An aspartate near the start of the target's last helix marked one end of the binding site, which ran along that helix and across the exposed edge of a neighbouring β-sheet. The target was an 8-oxo-dGTP diphosphatase from Pseudonocardiaceae, and the binder was an antibody Fv. All structures and effects on binding came from computation, and none was measured.

Target sequence: MHLAEMADLARQDAADGVEQQIVAALVDVDGRVLLLRRCAGDSRGGEWEFPGGKVDPGEDLNTALHREVREETGLRITGIADYLGSFDYTTASGRFNRQHTWSVRVEPVGEVRLTEHDAHTWVAKADEVPLSPDLAAILEKHLGPVL

Starting Fv: VH: QVQLVQSGAEVKKPGSSVKVSCKASGGTFIYLAVGWVRQAPGQGLEWVGSVLPILGKANYARKFQGRVTITADKSSNIAYMELTSLRFEDTAVYYCARKRESRYETIGASTLSRLDVWGQGTTVTVSS VL: QSALTQPPSASGSPGQSVTISCTGTYNDVGYGFGASWYQQHAGKVPKLMIFEVKRRPSGVPDRFSGSKSGNTASLTVSGLQAEDEADYYCSSFEYSKVSLVFGGGTKLTVL

Structure prediction before any mutation:
């Protein structure tokens, strides 16, 4: 089911001319969601985000999602639950990027080892840390009741 | 395909207020921000502000800060724009607009960068 | 007041190409989503022609193209046709402020 959906997303990304795919994982443990803070010296330093990153050349979305979470947090994805949506942006040079976000289950639970971020936190509500509007909407979609 | 249907024309006096509605039908409502754009007679397009219904969060252009309130009713799929302390220069057509939903759901306020779908416009005339 | 600068008018003969500029700042045109372009015929609602610098919505002919250099975006209409006569507005989204801004508009005349 999820692999077929991911293949469909990749085909749509190619058809839309996406130049860089980004994958992100909403890690939920007992109703608390993992957020990482970008290092002060990085682009958008100090902003909070989900674990994730760029899809490498030749890499599919599923592989990239597992890899990025392992690399950035030390956590291992054991299951992909829901697709939470996408948003697009362009870089200063005009490069077209698209981020996809899934909720995921992980093991081991609770221990986070950071490699590229300077802090992490577990939140139960979208307003506990400053988030961009798109990330806050994704988090609220996950936390809120389905209407 | 989502359609945006706005409330009818209004004639108002200076100092009063107007509340324009924008109903979304045939598509997703709560995940996509609704923007408001106005156009005075013979003039260009002007940003008023927006609301992201899932968050209930609005943002306003600086010119309108303090006079405009933009809200969304998630249960009825209606966005509202209320402008108070009306002046003659507020005479304009007021449009709501948003992104068309895609096969795979897009989300968030960044969707305002792509206003695919426009309401028919609501003419507000401020006269004494 | 518009924050994006466009020429007030542009013109060309059928079959020619016309380029309309839109100058903003790093925080709008220069970063993030770049610029979008809207076409508006007299008495009609605006229509999105280009988004995210160079992308075309389904149904927009490929003679409409977009580009960007630094803080300046450009709309090029090639193979100019009579129905291209309209007002053209650029816009840009400043992500951090959740705010859209429009240019003052360019009246394109087909001679």
């Amino acid at each position: 089911m999820h692999l077929a959906e991911m293949a469909d997303l990749a085909r749509q990304d190619a058809a839309d001319g996406v130049e860089q795919q980004i994958v992100a994982a909403l890690v939920d443990v007992d109703g608390r969601v993992l957020l990482l803070r970008r290092c002060a010296g990085d682009s958008r330093g100090g902003e909070w985000e989900f674990p994730g990153g760029k899809v490498d050349p030749g890499e599919d979305l599923n592989t990239a999602l597992h890899r990025e979470v392992r690399e950035e947090t030390g956590l291992r994805i054991t299951g992909i639950a829901d697709y939470l949506g996408s948003f697009d942006y362009t870089t200063a040079s005009g490069r077209f990027n698209r981020q996809h976000t899934w909720s995921v289950r992980v093991e081991p639970v609770g221990e986070v080892r950071l490699t590229e971020h300077d802090a992490h936190t577990w939140v139960a509500k979208a307003d506990e840390v400053p988030l961009s509007p798109d990330l806050a909407a994704i988090l609220e979609k996950h936390l809120g009741p389905v209407l | 395909q989502v359609q945006l249907v706005q409330s009818g024309a209004e004639v108002k006096k200076p100092g009063s207020s107007v509340k324009v509605s924008c109903k979304a039908s045939g598509g997703t409502f709560i995940y996509l921000a609704v923007g408001w754009v106005r156009q005075a007679p013979g003039q260009g397009l002007e940003w008023v502000g927006s609301v992201l219904p899932i968050l209930g969060k609005a943002n306003y252009a600086r010119k309108f800060q303090g006079r405009v309130t933009i809200t969304a009713d998630k249960s009825s799929n209606i966005a509202y724009m209320e402008l108070t302390s009306l002046r003659f220069e507020d005479t304009a057509v007021y449009y709501c607009a948003r992104k068309r939903e895609s096969r795979y759901e897009t989300i968030g306020a960044s969707t305002l960068s792509r206003l695919d779908v426009w309401g028919q416009g609501t003419t507000v005339t401020v006269s004494s | 007041q518009s924050a994006l600068t466009q020429p007030p008018s542009a013109s060309g003969s059928p079959g020619q190409s016309v380029t309309i500029s839109c100058t903003g700042t790093y925080n709008d045109v220069g970063y993030g989503f770049g610029a979008s372009w809207y076409q508006q015929h007299a008495g009609k609602v605006p229509k999105l022609m280009i988004f995210e610098v160079k992308r075309r919505p389904s149904g927009v002919p490929d003679r409409f193209s977009g580009s960007k250099s630094g803080n300046t975006a450009s709309l090029t209409v090639s193979g100019l046709q009579a129905e291209d006569e309209a007002d053209y507005y650029c816009s840009s989204f400043e992500y951090s402020k959740v705010s859209l801004v429009f240019g003052g508009g360019t009246k394109l005349t087909v001679l």

Heavy-chain residues carry the prefix H:, light-chain residues L:, and target residues no prefix. Numbering is sequential along each chain and follows no antibody scheme.

In the starting model, CDR-H3 paired its backbone with the strand at S86 and reached the aspartate, D134. CDR-H1 and CDR-H2 rested on the helix between A136 and K141, while the light chain covered the sheet around D88, T90 and F96. Each mutant was built on the baseline, the best design up to that point, and compared with it.

H:S110->D was predicted to be severely damaging. In CDR-H3, H:S110 had hydrogen-bonded to D134 through both its backbone and its hydroxyl, whereas the mutant could not be placed reliably on the target. Aspartate would replace a hydrogen-bond donor with a negative charge facing another negative charge, a likely source of repulsion.

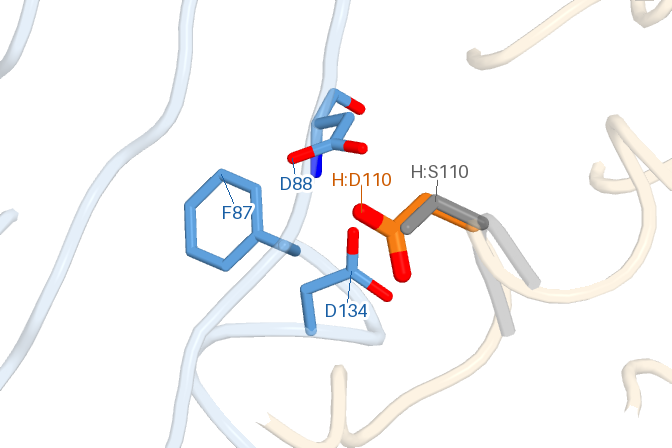
H:S110->D overlaid on the baseline pose near F87, D88 and D134, with the old side chain in gray, the new one in orange and target residues in blue. Dashes in these pictures mark polar contacts in a single prediction; a bond that most other predictions lack is treated as absent in the text.

H:I54->P ranked far lower. The CDR-H2 isoleucine had lain against A137, E140 and K141 on the helix, and with proline no dependable binding mode emerged. Proline offers less nonpolar reach and restricts the backbone, so it may have both thinned this contact and bent the loop.

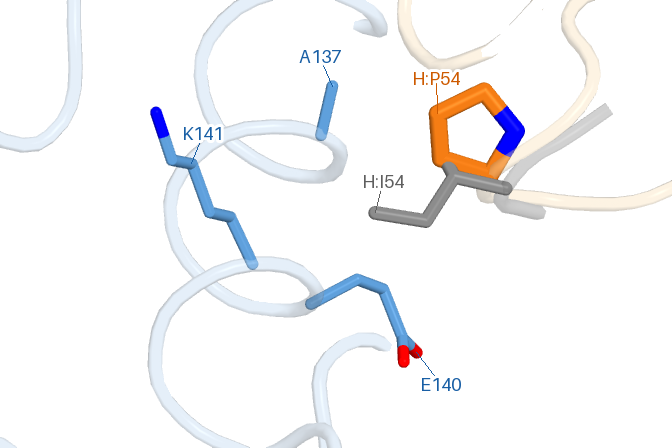
H:I54->P beside A137, E140 and K141.

With H:S110->R, predicted affinity was much lower. The serine's hydrogen bonds to D134 gave way to an uncertain complex. Arginine complements aspartate in charge, but it is far longer than serine. Together with H:S110->D, this suggested that the position needed a small, neutral donor more than a charge of either sign.

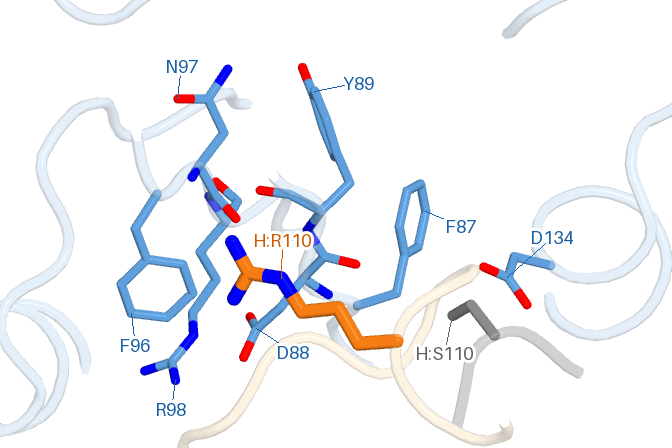
H:S110->R superimposed on the baseline pose among F87, D88, Y89, R98 and D134.

H:T106->S was predicted to be advantageous and became the new baseline. This CDR-H3 residue only grazed S86, before and after, so its contacts did not explain the gain. Losing the β-branch may have eased the backbone between H:E105 and H:I107, both of which paired with S86.

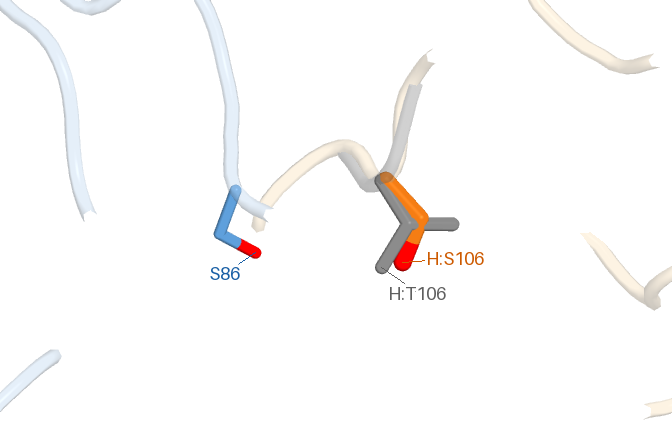
H:T106->S next to S86.

H:G108->P/L:K54->Q was predicted to diminish binding sharply. H:G108 in CDR-H3 had made only glancing contact with D134 and A137, and L:K54 in CDR-L2 had no persistent partner. The double mutant yielded no trustworthy pose. Exchanging flexible glycine for rigid proline in the middle of the binding loop was the likelier cause, although the mutations were not tested separately.

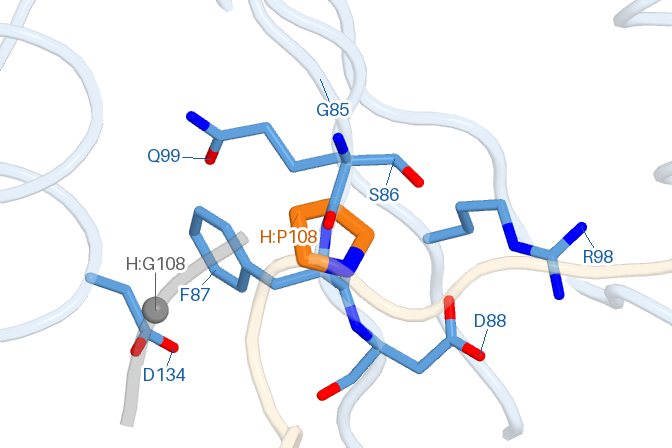
H:G108->P laid over the baseline pose near S86, F87, D88 and D134.

H:G108->R was predicted to be highly deleterious. Where glycine had brushed D134 and A137, arginine left the model without a convincing arrangement of the complex. Replacing this glycine could therefore do great harm by itself. The loop probably needed either the space left by the absent side chain or a backbone turn that glycine adopts most easily.

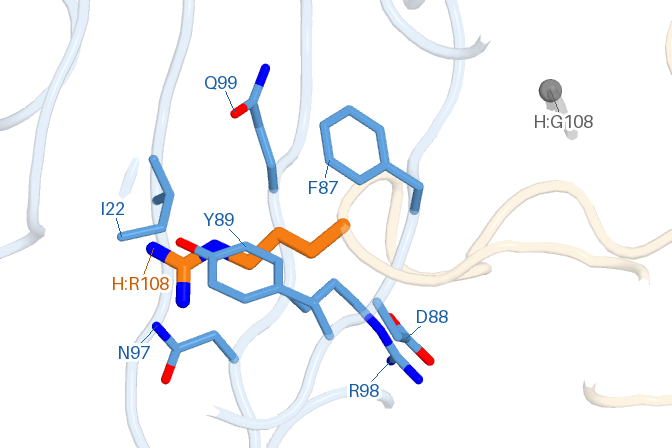
H:G108->R overlaid on the baseline pose near F87, D88, Y89 and R98.

L:K54->R was predicted to boost binding and was carried forward. The lysine had formed no lasting contact, but the arginine made a salt bridge with E19 in a target loop. Both are positive, so the gain plausibly came from the longer reach and broader hydrogen-bonding surface of the guanidinium group. The mutant came out ahead even though neighbouring L:R55 lost its salt bridge with D16.

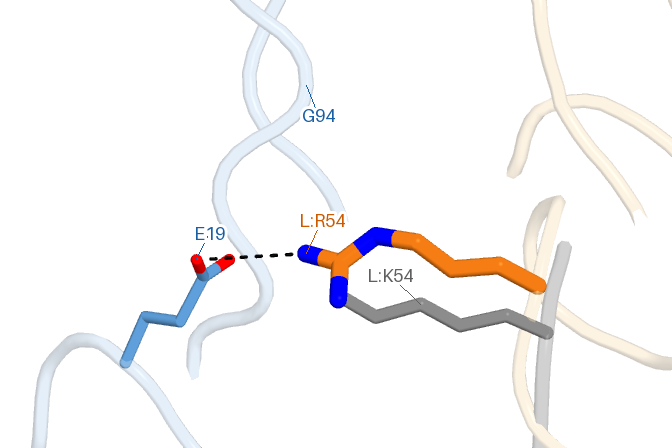
L:K54->R with E19 and G94.

H:D116->N/L:V53->N ranked higher, and both mutations joined the baseline. Neither position, in CDR-H3 and CDR-L2 respectively, held a steady contact with the target before or after. The differences appeared elsewhere: H:R114 gained a salt bridge with D88, while also approaching the like-charged R98, and L:Y31 moved from A92 to R44. Removing the negative charge at H:D116 might have freed H:R114 to face the target, but neither mutation could be credited alone.

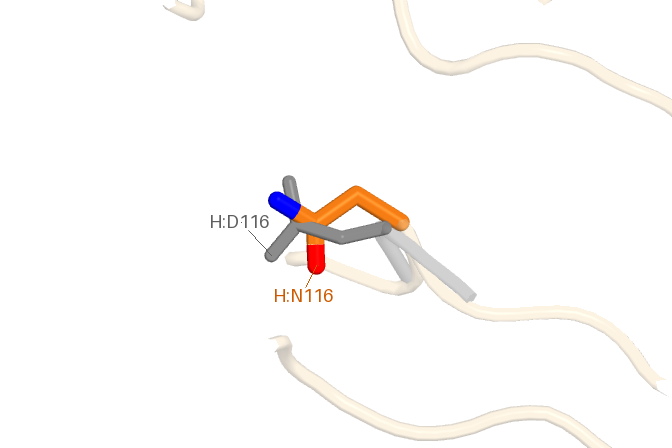
H:D116->N, with no target residue near enough to be shown.

For H:S110->L/L:Y95->W, predicted affinity fell steeply. H:S110 had donated hydrogen bonds to D134, and L:Y95 in CDR-L3 had hydrogen-bonded to S132 and D134 while lying against the stretch from S132 to D134. No reliable complex was obtained for the mutant. Each mutation removed a hydroxyl and added bulk around the same aspartate. The result agreed with the other H:S110 mutants, leaving the tryptophan's own effect unknown.

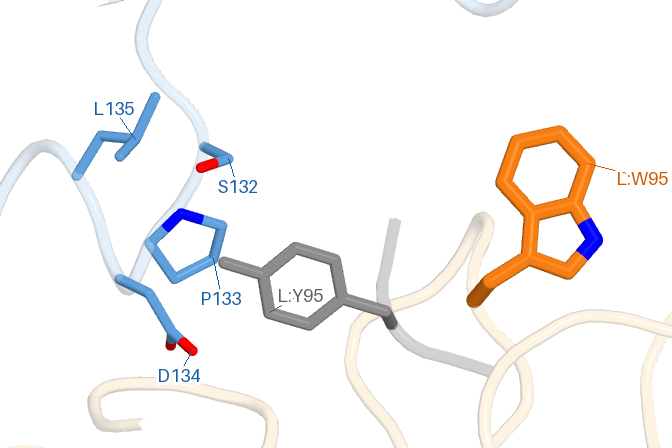
L:Y95->W superimposed on the baseline pose beside S132, P133 and D134.

H:Y104->Q/L:R55->N was predicted to be very damaging. In this baseline, H:Y104 of CDR-H3 leaned on R98 and hydrogen-bonded through its backbone to Y83 and S86. L:R55 of CDR-L2 formed a salt bridge with D88, bonded to the D16 backbone and lay against F96, despite the nearby positive charge of R98. Neither replacement kept a stable contact. The Fv shifted, H:L55 left A137, and L:Y31 left R44 and Y89. The smaller amides presumably could not replace the aromatic surface and the charge, though their separate shares were unresolved.

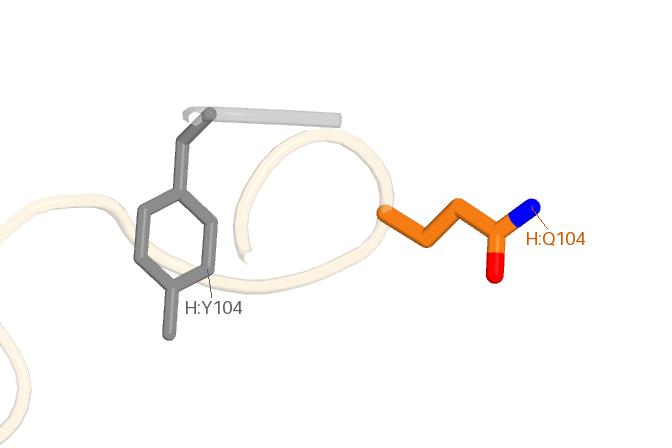
H:Y104->Q with the baseline binder laid onto the mutant's pose, and no target residue close enough to draw.

H:I107->W ranked far below the baseline. This CDR-H3 isoleucine had sat between G85 on the strand and A137, I138 and K141 on the helix, with its backbone paired to S86. With tryptophan, the placement of the Fv became uncertain. The indole was probably too large for the groove between strand and helix.

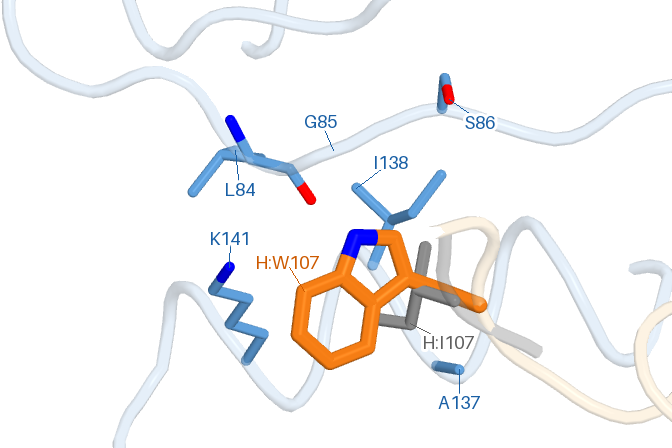
H:I107->W among G85, S86, A137, I138 and K141.

H:E105->Y was predicted to be deleterious. The CDR-H3 glutamate had formed a salt bridge with K141 and rested against Y83. Tyrosine lost both, although it kept the main-chain pairing with S86 and added further backbone hydrogen bonding there. In the light chain, L:G32 lost a hydrogen bond to T90, L:F33 came off D88, and L:E52 came off T90. The negative charge opposite K141 seemed to be worth more than a ring at this position.

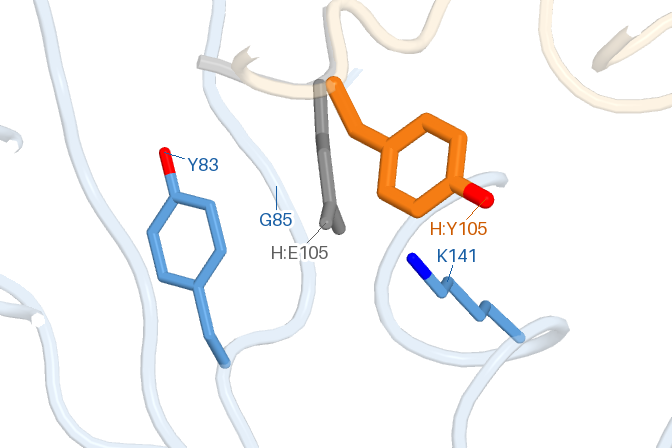
H:E105->Y near Y83, G85 and K141.

L:F33->K was predicted to diminish binding. The CDR-L1 phenylalanine had covered D88 and Y89 and hydrogen-bonded through its backbone to T90. Lysine still touched D88 and Y89, but it bonded to the backbone of D88 without forming a salt bridge, and the bond to T90 disappeared. L:Y31 also lost contact with Y89, while L:G32 and L:E52 loosened their hold on T90. The flat ring probably seated the loop on the strand better than a flexible chain could.

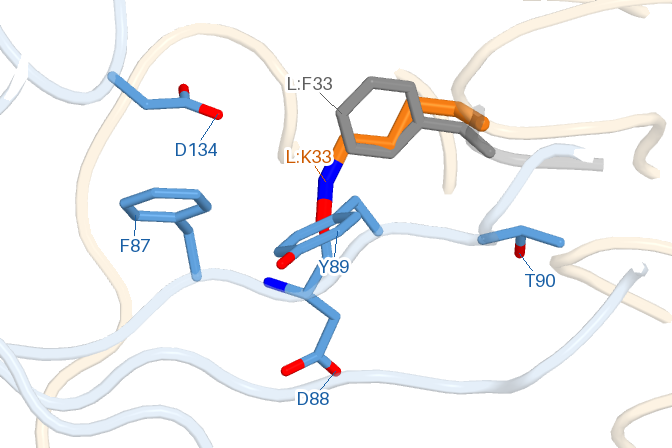
L:F33->K beside F87, D88, Y89 and T90.

With H:I107->E, predicted affinity dropped far below that of the baseline. The isoleucine's contacts with G85, A137, I138 and K141 were replaced by no credible pose. K141 offered a possible ionic partner, but the cost of burying a carboxylate in a largely nonpolar groove likely outweighed it.

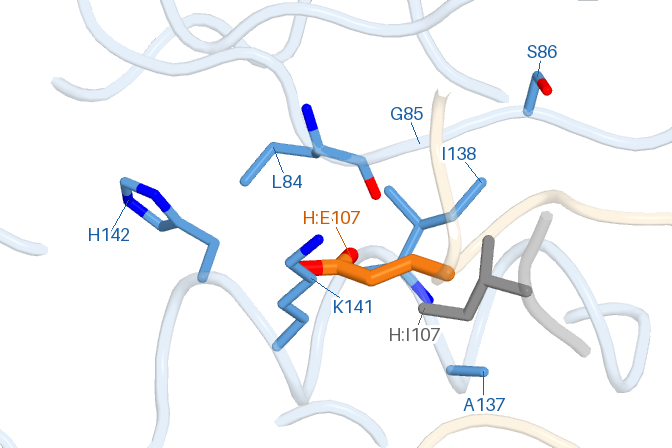
H:I107->E overlaid on the baseline pose near G85, A137, I138 and K141.

H:L52->P was predicted to be strongly deleterious. The CDR-H2 leucine had only skimmed P133 and A137, yet the mutant had no well-defined position on the target. Such light contact hardly accounted for the loss. Proline may instead have distorted the loop that presented H:I54 and H:L55 to the helix.

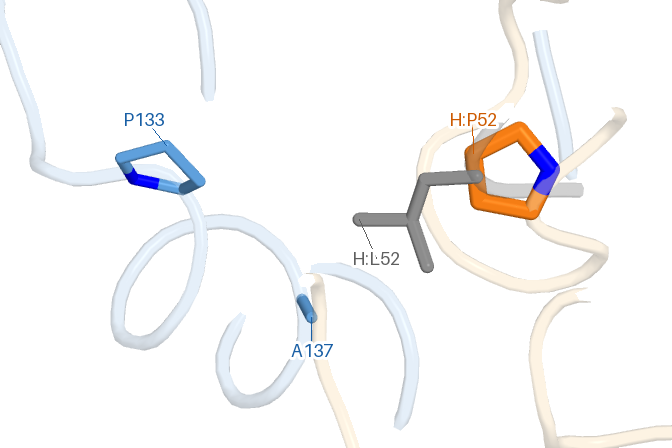
H:L52->P near P133 and A137.

H:I107->F ranked much lower. Phenylalanine kept the backbone pairing with S86 and the contacts with G85, A137 and I138, and it reached L84 while losing K141. Across the interface, L:G32 lost a hydrogen bond to T90 and L:E52 no longer touched it. The ring could enter the groove but apparently disturbed the seating of the Fv. Alongside the tryptophan and glutamate mutants, this suggested that the site required a compact shape as well as nonpolar character.

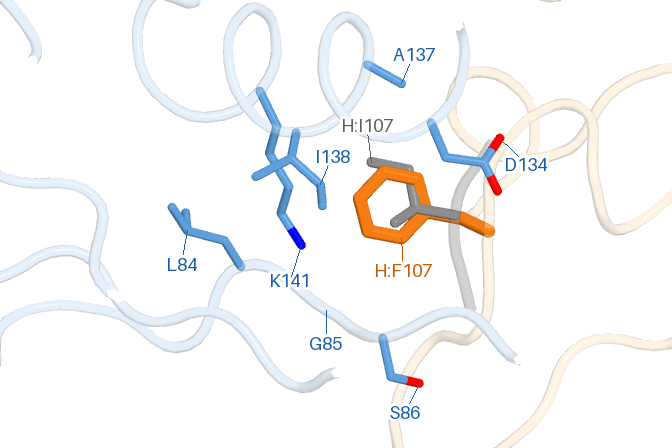
H:I107->F among L84, G85, A137, I138 and K141.

The best design overall was H:T106->S/H:D116->N/L:V53->N/L:K54->R. It ranked far higher than the starting Fv, and its interface was modelled with confidence.

Final Fv: VH: QVQLVQSGAEVKKPGSSVKVSCKASGGTFIYLAVGWVRQAPGQGLEWVGSVLPILGKANYARKFQGRVTITADKSSNIAYMELTSLRFEDTAVYYCARKRESRYESIGASTLSRLNVWGQGTTVTVSS VL: QSALTQPPSASGSPGQSVTISCTGTYNDVGYGFGASWYQQHAGKVPKLMIFENRRRPSGVPDRFSGSKSGNTASLTVSGLQAEDEADYYCSSFEYSKVSLVFGGGTKLTVL

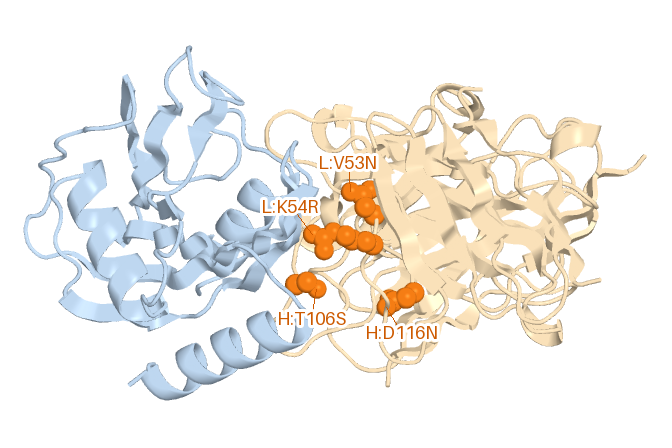
The final complex, with the target in pale blue, the binder in pale orange and the side chains that differ from the start as orange spheres.

The predictions favored a binder whose CDR-H3 paired with the strand at S86 and filled the groove beside A137 and I138 with a compact aliphatic side chain, H:I107. They favored glycine at H:G108, a small hydroxyl at H:S110 for D134, and an acid at H:E105 for K141. Nonpolar H:I54 and H:L55 covered the helix, and L:Y95 added hydrogen bonds at S132 and D134, though of these only H:I54 was mutated alone.

On the sheet, the preferred design placed aromatic L:F33 over D88 and Y89, with the CDR-L1 backbone bonded to T90. It kept H:Y104 against R98 and presented arginines to the acids, L:R54 to E19 and both L:R55 and H:R114 to D88. The predicted gains came from modest mutations at positions with little or no previous contact. The models argued against proline in CDR-H2, any ring or acid in place of H:I107, replacement of H:G108, and charge or bulk in place of H:S110.